Replacements in a minibinder against cbb3-type cytochrome c oxidase subunit III

The chemical problem at this site is how to cover exposed hydrocarbon side chains while satisfying the amides, hydroxyls and carboxylates scattered among them on a helical stretch and its neighboring loops. The target is subunit III of the cbb3-type cytochrome c oxidase from Reichenbachiella, or possibly one domain of it. Every structure here is a model, and every verdict on binding is computed from it, not measured.

Target sequence: MKPKLTNAIFLVALIISSACSRMTDEQQLEWARGQEVYIANCLSCHGADGKGLGGTYPSLTRTEITPDFTARTRYLIENGSPNAGGMWPISISKKETVEVINYIQNAWGNKADFETLQSSTQLSTN

Starting binder, 74 residues: SKEELRKEIEEVRKEIRDYMNRRIKAGKVSPNVLKNYKRVMEMSKEYAKKDDEKELRDLKKYLKDYFEMLKLLP

Backbone model:
């Protein structure tokens, strides 16, 4: 007769006492300015959670922020949606557009690098 | 119940209205915020007429969260 094998269950408790801010102080200020732009211009339609009410507007939350999402968001802010009942263009400065994009892309569990006025350096060729 | 949800929705709408009235009197409300506030109050009045408990719960959450965001403005 062979003895029973005993399984050792290891409770791995790694205590890492590092709390790092994901944003620099400058980025936190820019994000807060973007939040104010959102409250003034976007909140009534998209809601505090970015999901709107009743499904009229597409959710602003994403598992992963892609360049297509960023470009589409900028386009809609600047030009609105052509469809009936769609989004009107938002009359804000280019700086405010970048600020609100950075808020949206880093709110509600969204995570993305901060855009700058110069971060869109790709030029259409031909 | 739906009737209880409609009562709770009206209570939240009243809190928002009272808060915004104080901010308007203090000169702290921009034209864009005022326009969008009026849209929310008109929309929520009509939305509260829905005969669906989930939609009423969604409206209540929307309004509570809207109010908390408004309070972040300087």
């Amino acid at each position: 007769m062979k003895p029973k094998l005993t399984n050792a269950i290891f409770l791995v408790a790694l205590i890492i006492s590092s709390a790092c801010s994901r944003m620099t102080d400058e980025q936190q200020l820019e994000w807060a300015r973007g939040q104010e732009v959102y409250i003034a211009n976007c909140l009534s339609c998209h809601g505090a959670d970015g999901k709107g009410l009743g499904g009229t507007y597409p959710s602003l939350t994403r598992t992963e922020i892609t360049p297509d999402f960023t470009a589409r968001t900028r386009y809609l802010i600047e030009n609105g949606s052509p469809n009936a009942g769609g989004m009107w263009p938002i009359s804000i400065s280019k700086k405010e557009t970048v600020e609100v994009i950075n808020y949206i892309q880093n709110a509600w569990g969204n995570k993305a690098d901060f855009e700058t006025l110069q971060s869109s350096t790709q030029l259409s060729t031909n | 119940s739906k009737e209880e949800l409609r009562k709770e929705i009206e209570e939240v709408r009243k809190e928002i209205r009272d808060y915004m009235n104080r901010r308007i009197k203090a000169g702290k409300v921009s034209p864009n915020v005022l326009k969008n506030y009026k849209r929310v109050m008109e929309m929520s009045k009509e939305y509260a007429k829905k005969d669906d408990e989930k939609e009423l719960r969604d409206l209540k959450k929307y309004l509570k969260d809207y109010f908390e965001m408004l309070k972040l403005l300087p």

The binder meets the target mainly through its second and third helices. All replacements are in the binder, and each mutant is built on and compared with the reference, the best design so far.

Relative to the reference, Tyr62→Gly with Met69→Ser is predicted to bind far worse. In helix 3, Tyr62 hydrogen-bonds to the backbone of target Ser44 and lies against target Gly47 and Leu53, while Met69 covers target Tyr38, Ile39, Leu43 and Ala48. The mutant cannot be placed reliably. Lost bulk is a plausible cause, though the two effects cannot be separated.

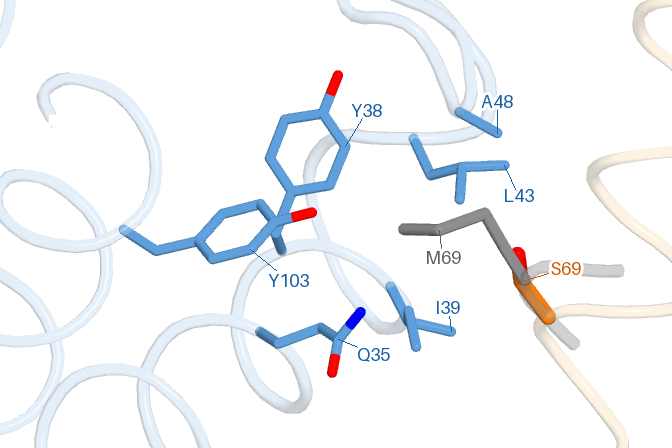
Met69→Ser, with the old side chain in gray, the new in orange, and target residues including Ile39, Leu43 and Ala48 in blue. The close-ups each come from a single predicted structure, whose polar contacts are dashed; the description keeps to bonds found in a majority of the models.

Modeled binding strength for Asn36→His with Arg39→Pro is lower than for the reference. Both original helix 2 residues hydrogen-bond to target Ser44. His36 keeps that bond but gives up another to the backbone of target Ala40, and Pro39 finds no lasting partner. Proline may also distort the helix, but either replacement could be responsible.

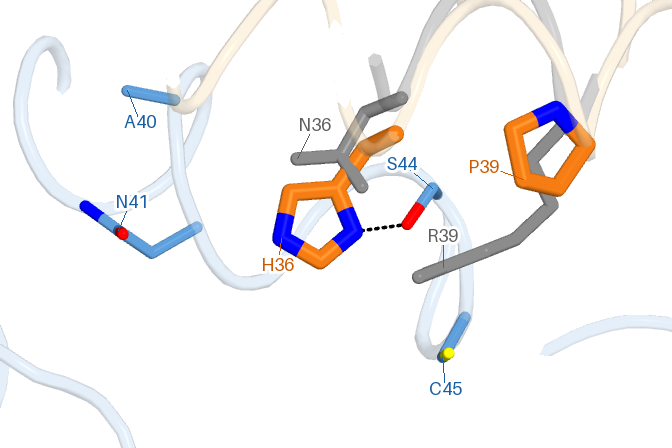
Asn36→His and Arg39→Pro beside target Ala40, Asn41 and Ser44.

The expected effect of Pro74→Glu on affinity is strongly detrimental. The terminal proline only grazes target Glu36, yet the mutant has no well-defined binding mode. Repulsion between the glutamates is possible, but so slight a contact does not establish the cause.

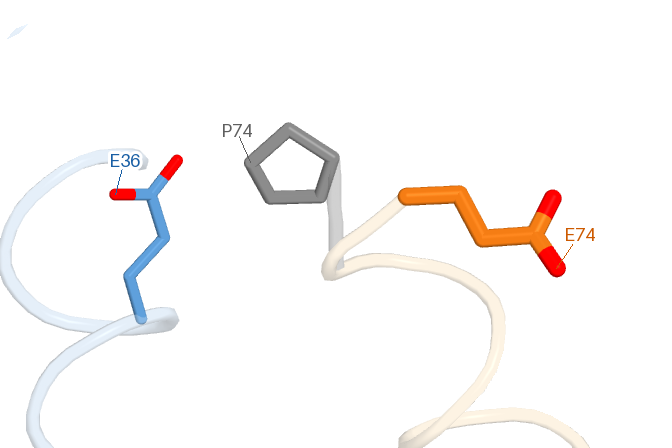
Pro74→Glu near target Glu36.

Judged against the reference, Asp65→Trp with Tyr66→Trp confers greatly diminished predicted binding. In helix 3, Asp65 sits at the edge of target Ala48, and Tyr66 rests on target Leu43. The mutant's placement is uncertain, perhaps because one or both indole rings are too large to fit.

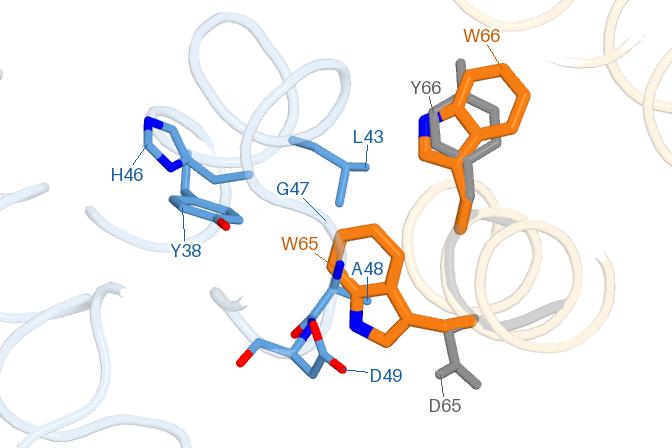
Asp65→Trp and Tyr66→Trp, laid onto the earlier design's pose, near target Leu43, Ala48 and Asp49.

Tyr62→Asn, compared with the reference, is predicted to reduce affinity. Asn62 still touches target Leu53 but loses the bond to the target's Ser44 backbone, presumably for lack of reach. The binder shifts, gaining contacts with target Pro89, Tyr57 and Leu53 while its Val33 leaves target Ala40 and its Asn36 leaves target Ser44.

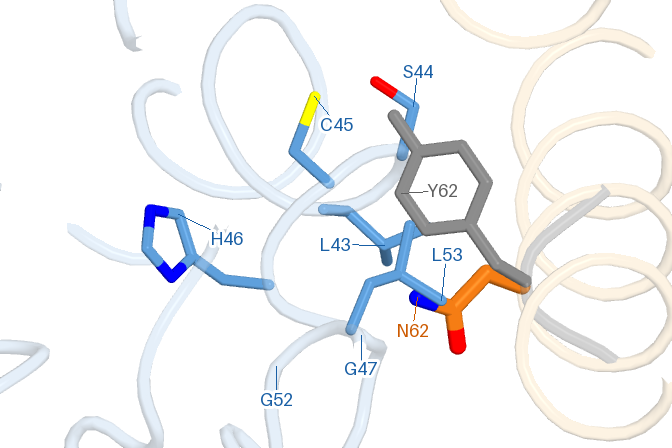
Tyr62→Asn, with the old binder laid onto the new pose, near target Ser44, Gly47 and Leu53.

With Asn32→His, the modeled complex seems much more loosely bound. The Asn32 amide in helix 2 hydrogen-bonds to target Asn41, and with histidine there no dependable arrangement emerges. The larger ring may be a poor geometric substitute for the amide.

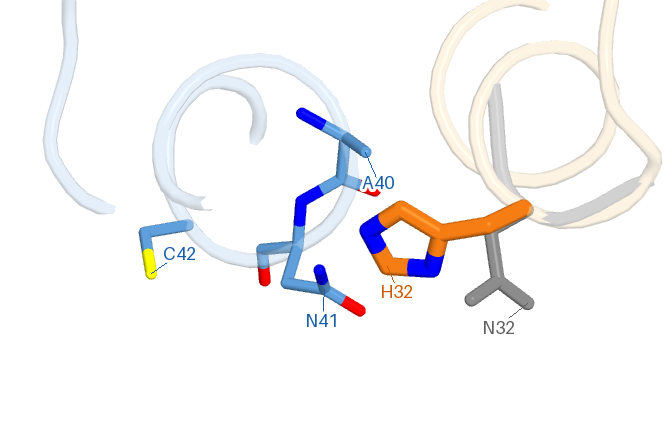
Asn32→His, laid onto the earlier design's pose, near target Ala40, Asn41 and Cys42.

Relative to the reference, Leu73→Val is expected to bind far worse. From the binder's tail, Leu73 leans on target Glu36 and Ile39. The mutant has no trustworthy fit, which suggests that the shorter valine, though also hydrophobic, cannot fill the same space.

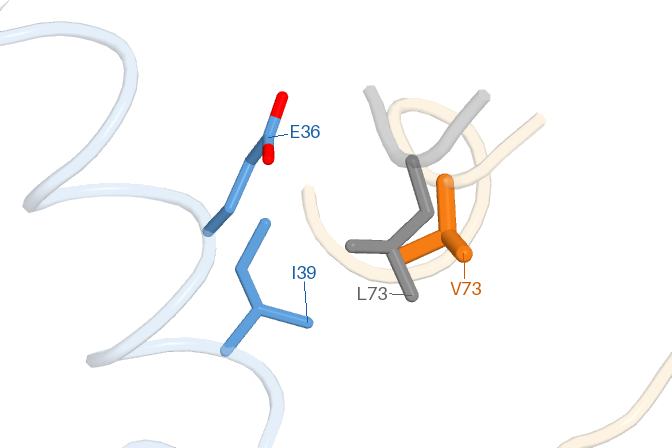
Leu73→Val beside target Glu36 and Ile39.

Computed binding strength for Asp58→Asn is about level with the reference. Either side chain only skims target Leu53 from helix 3, so the charge here appears to matter little. The starting design remains the reference.

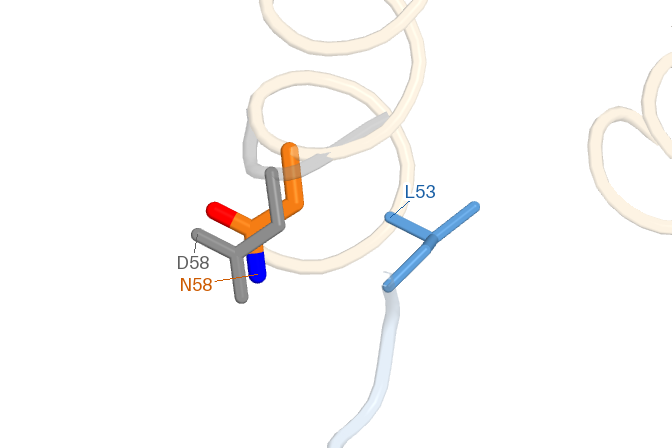
Asp58→Asn near target Leu53.

The predicted effect of Tyr62→His on affinity is beneficial. His62 no longer rests on target Gly47 but keeps the bond to the target's Ser44 backbone and the contact with its Leu53. Binder Asn32 gains a hydrogen bond to the backbone of target Ser91, and binder Met43 and Asp65 settle against target Tyr57 and Ala48, respectively. Binder Arg39 lets go of target Ser44, and Met69 of target Tyr38. A compact polar ring may seat the helices better than tyrosine while making the bond that asparagine misses. This mutant becomes the reference.

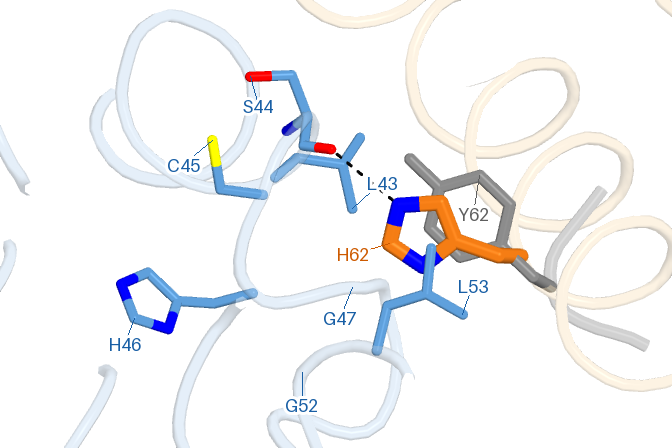
Tyr62→His among target Ser44, Gly47 and Leu53.

Judged against this new reference, Asn32→His confers sharply diminished binding in the model. His32 holds the hydrogen bond to target Asn41 but loses the close packing there and the bond to the target's Ser91 backbone. Elsewhere, binder Asp65 comes near the like charge of target Asp49, and Leu72 leaves target Ile39. Both backgrounds thus point to a preference for the small amide.

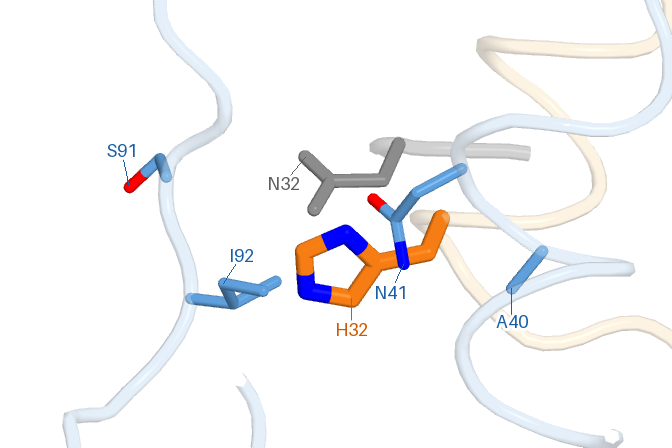
Asn32→His near target Asn41, Ser91 and Ile92.

Lys2→Ala is predicted to roughly preserve the reference's affinity. Neither residue makes a lasting target contact from this position in helix 1, and the replacement is not kept.

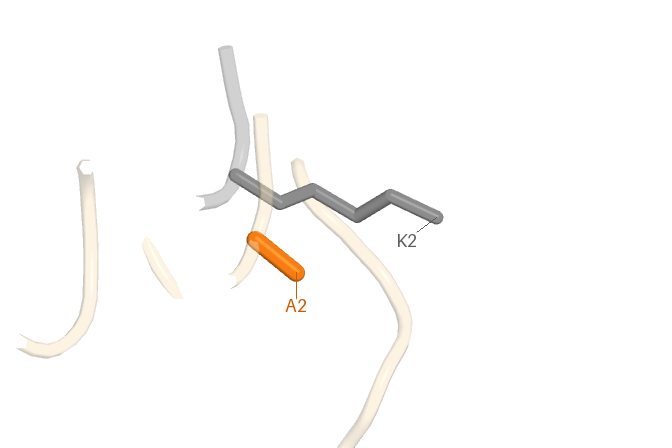
Lys2→Ala, with no target residue close enough to draw.

With Met69→Arg, the computed complex seems far more loosely bound. Met69 spans target Gln35, Ile39, Leu43 and Ala48, of which arginine keeps only Leu43. Helix 2 also loses contacts with target Ala40, Asn41 and Ser44. This largely nonpolar patch probably cannot compensate a charged group for leaving water.

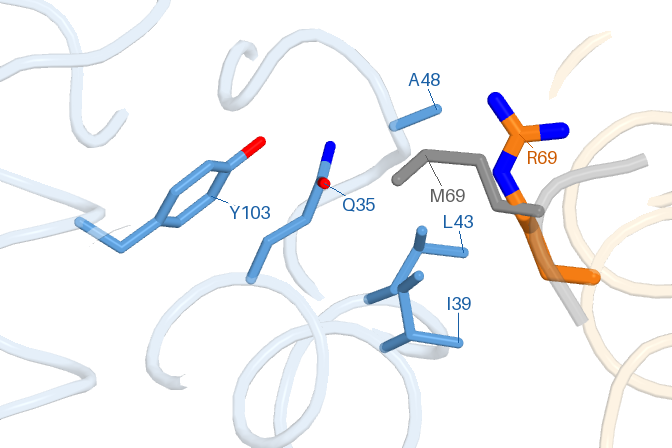
Met69→Arg facing target Gln35, Ile39, Leu43 and Ala48.

Relative to the reference, Val40→Leu with Asp51→Tyr is predicted to bind better. Leu40 in helix 2 lies against target Ser44, as valine does. Tyr51, in a loop, brushes target Leu53 and Thr56, whereas aspartate has no regular partner. Binder Asn36 loses its bond to target Ser44, and Tyr47 leaves target Leu53. Added nonpolar surface may help, but the contacts neither explain the gain clearly nor single out a replacement. Both are carried forward.

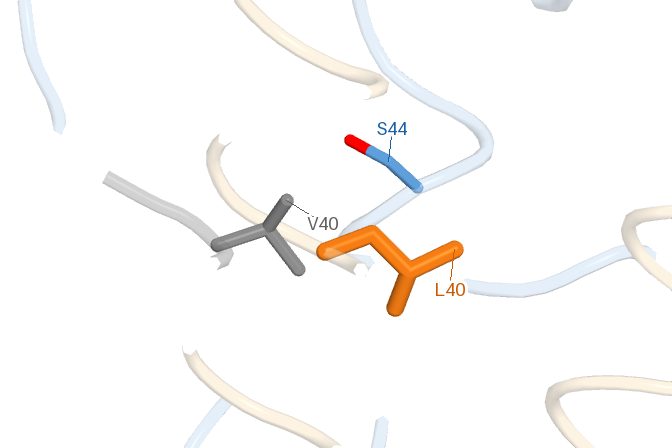
Val40→Leu beside target Ser44.

Modeled binding strength for Tyr47→Arg is higher than for the reference. Tyr47 in helix 2 simply rests against target Thr56, whereas arginine hydrogen-bonds to it. A long, flexible donor seems to suit this polar loop residue, and Arg47 joins the reference.

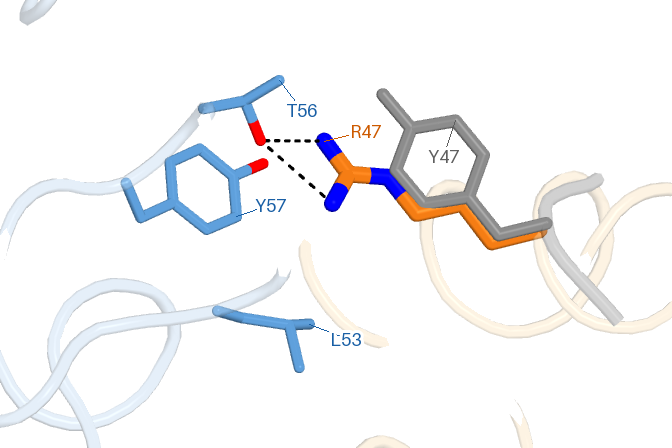
Tyr47→Arg near target Leu53, Thr56 and Tyr57.

The expected effect of Leu73→Phe on affinity is severely detrimental. The ring keeps leucine's contacts with target Glu36 and Ile39 and adds target Gln35, but binder Leu72 comes off target Ile39, and Arg39 off target Trp88. Taken with the valine mutant, this suggests a need for leucine's particular size and shape.

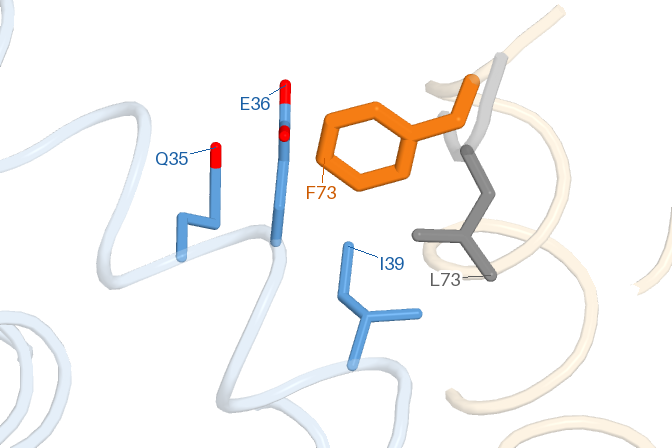
Leu73→Phe beside target Gln35, Glu36 and Ile39.

Judged against the reference, Asn32→Arg confers diminished predicted binding. Arginine keeps the bond to the target's Ser91 backbone, touches target Ile92 and forms a salt bridge with target Glu96. However, its hydrogen bond to target Asn41 is missing, and binder Met43 leaves target Tyr57. As with histidine, a larger side chain apparently fails to satisfy both of asparagine's partners.

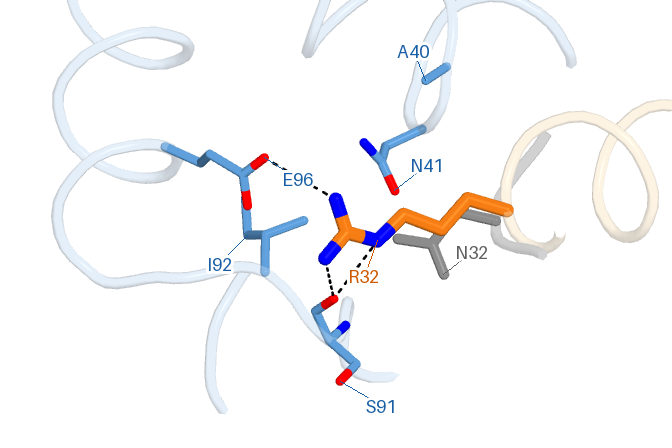
Asn32→Arg among target Asn41, Ser91, Ile92 and Glu96.

The best design carries Val40→Leu, Tyr47→Arg, Asp51→Tyr and Tyr62→His. Its interface is modeled with confidence, and it is predicted to bind far better than the starting design.

Final sequence: SKEELRKEIEEVRKEIRDYMNRRIKAGKVSPNVLKNYKRLMEMSKERAKKYDEKELRDLKKHLKDYFEMLKLLP

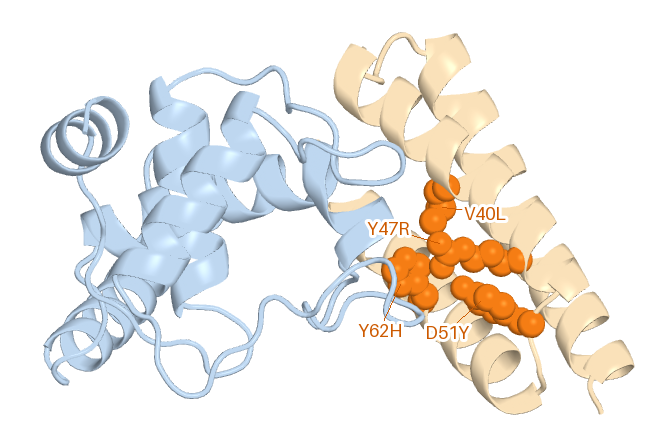
The whole final complex, with the target in pale blue, the binder in pale orange and side chains that differ from the start as orange spheres.

The predictions favor a binder that combines closely fitted polar groups with aliphatic packing. Position 32 prefers a small amide linking target Asn41 and the backbone of target Ser91. Position 62 prefers a compact ring that bonds to the target's Ser44 backbone while touching its Leu53, and position 47 a long donor for target Thr56. Met69 and Leu73 cover the patch around target Ile39 and Leu43, and Leu40 and Tyr51 are supported only as a pair. The final model also sets binder Lys35 and Arg39 against target Trp88 and pairs Lys61 with target Asp49, though no mutant isolates these contacts.

The predictions disfavor histidine or arginine at binder position 32, asparagine at 62, arginine at 69, valine or phenylalanine at 73, and glutamate at 74. They also disfavor the pairs Gly62 with Ser69, His36 with Pro39, and Trp65 with Trp66. Above all, they favor keeping the hydrogen bonds at 32 and 62 and the fit at 69 and 73, even when a larger side chain offers a new contact.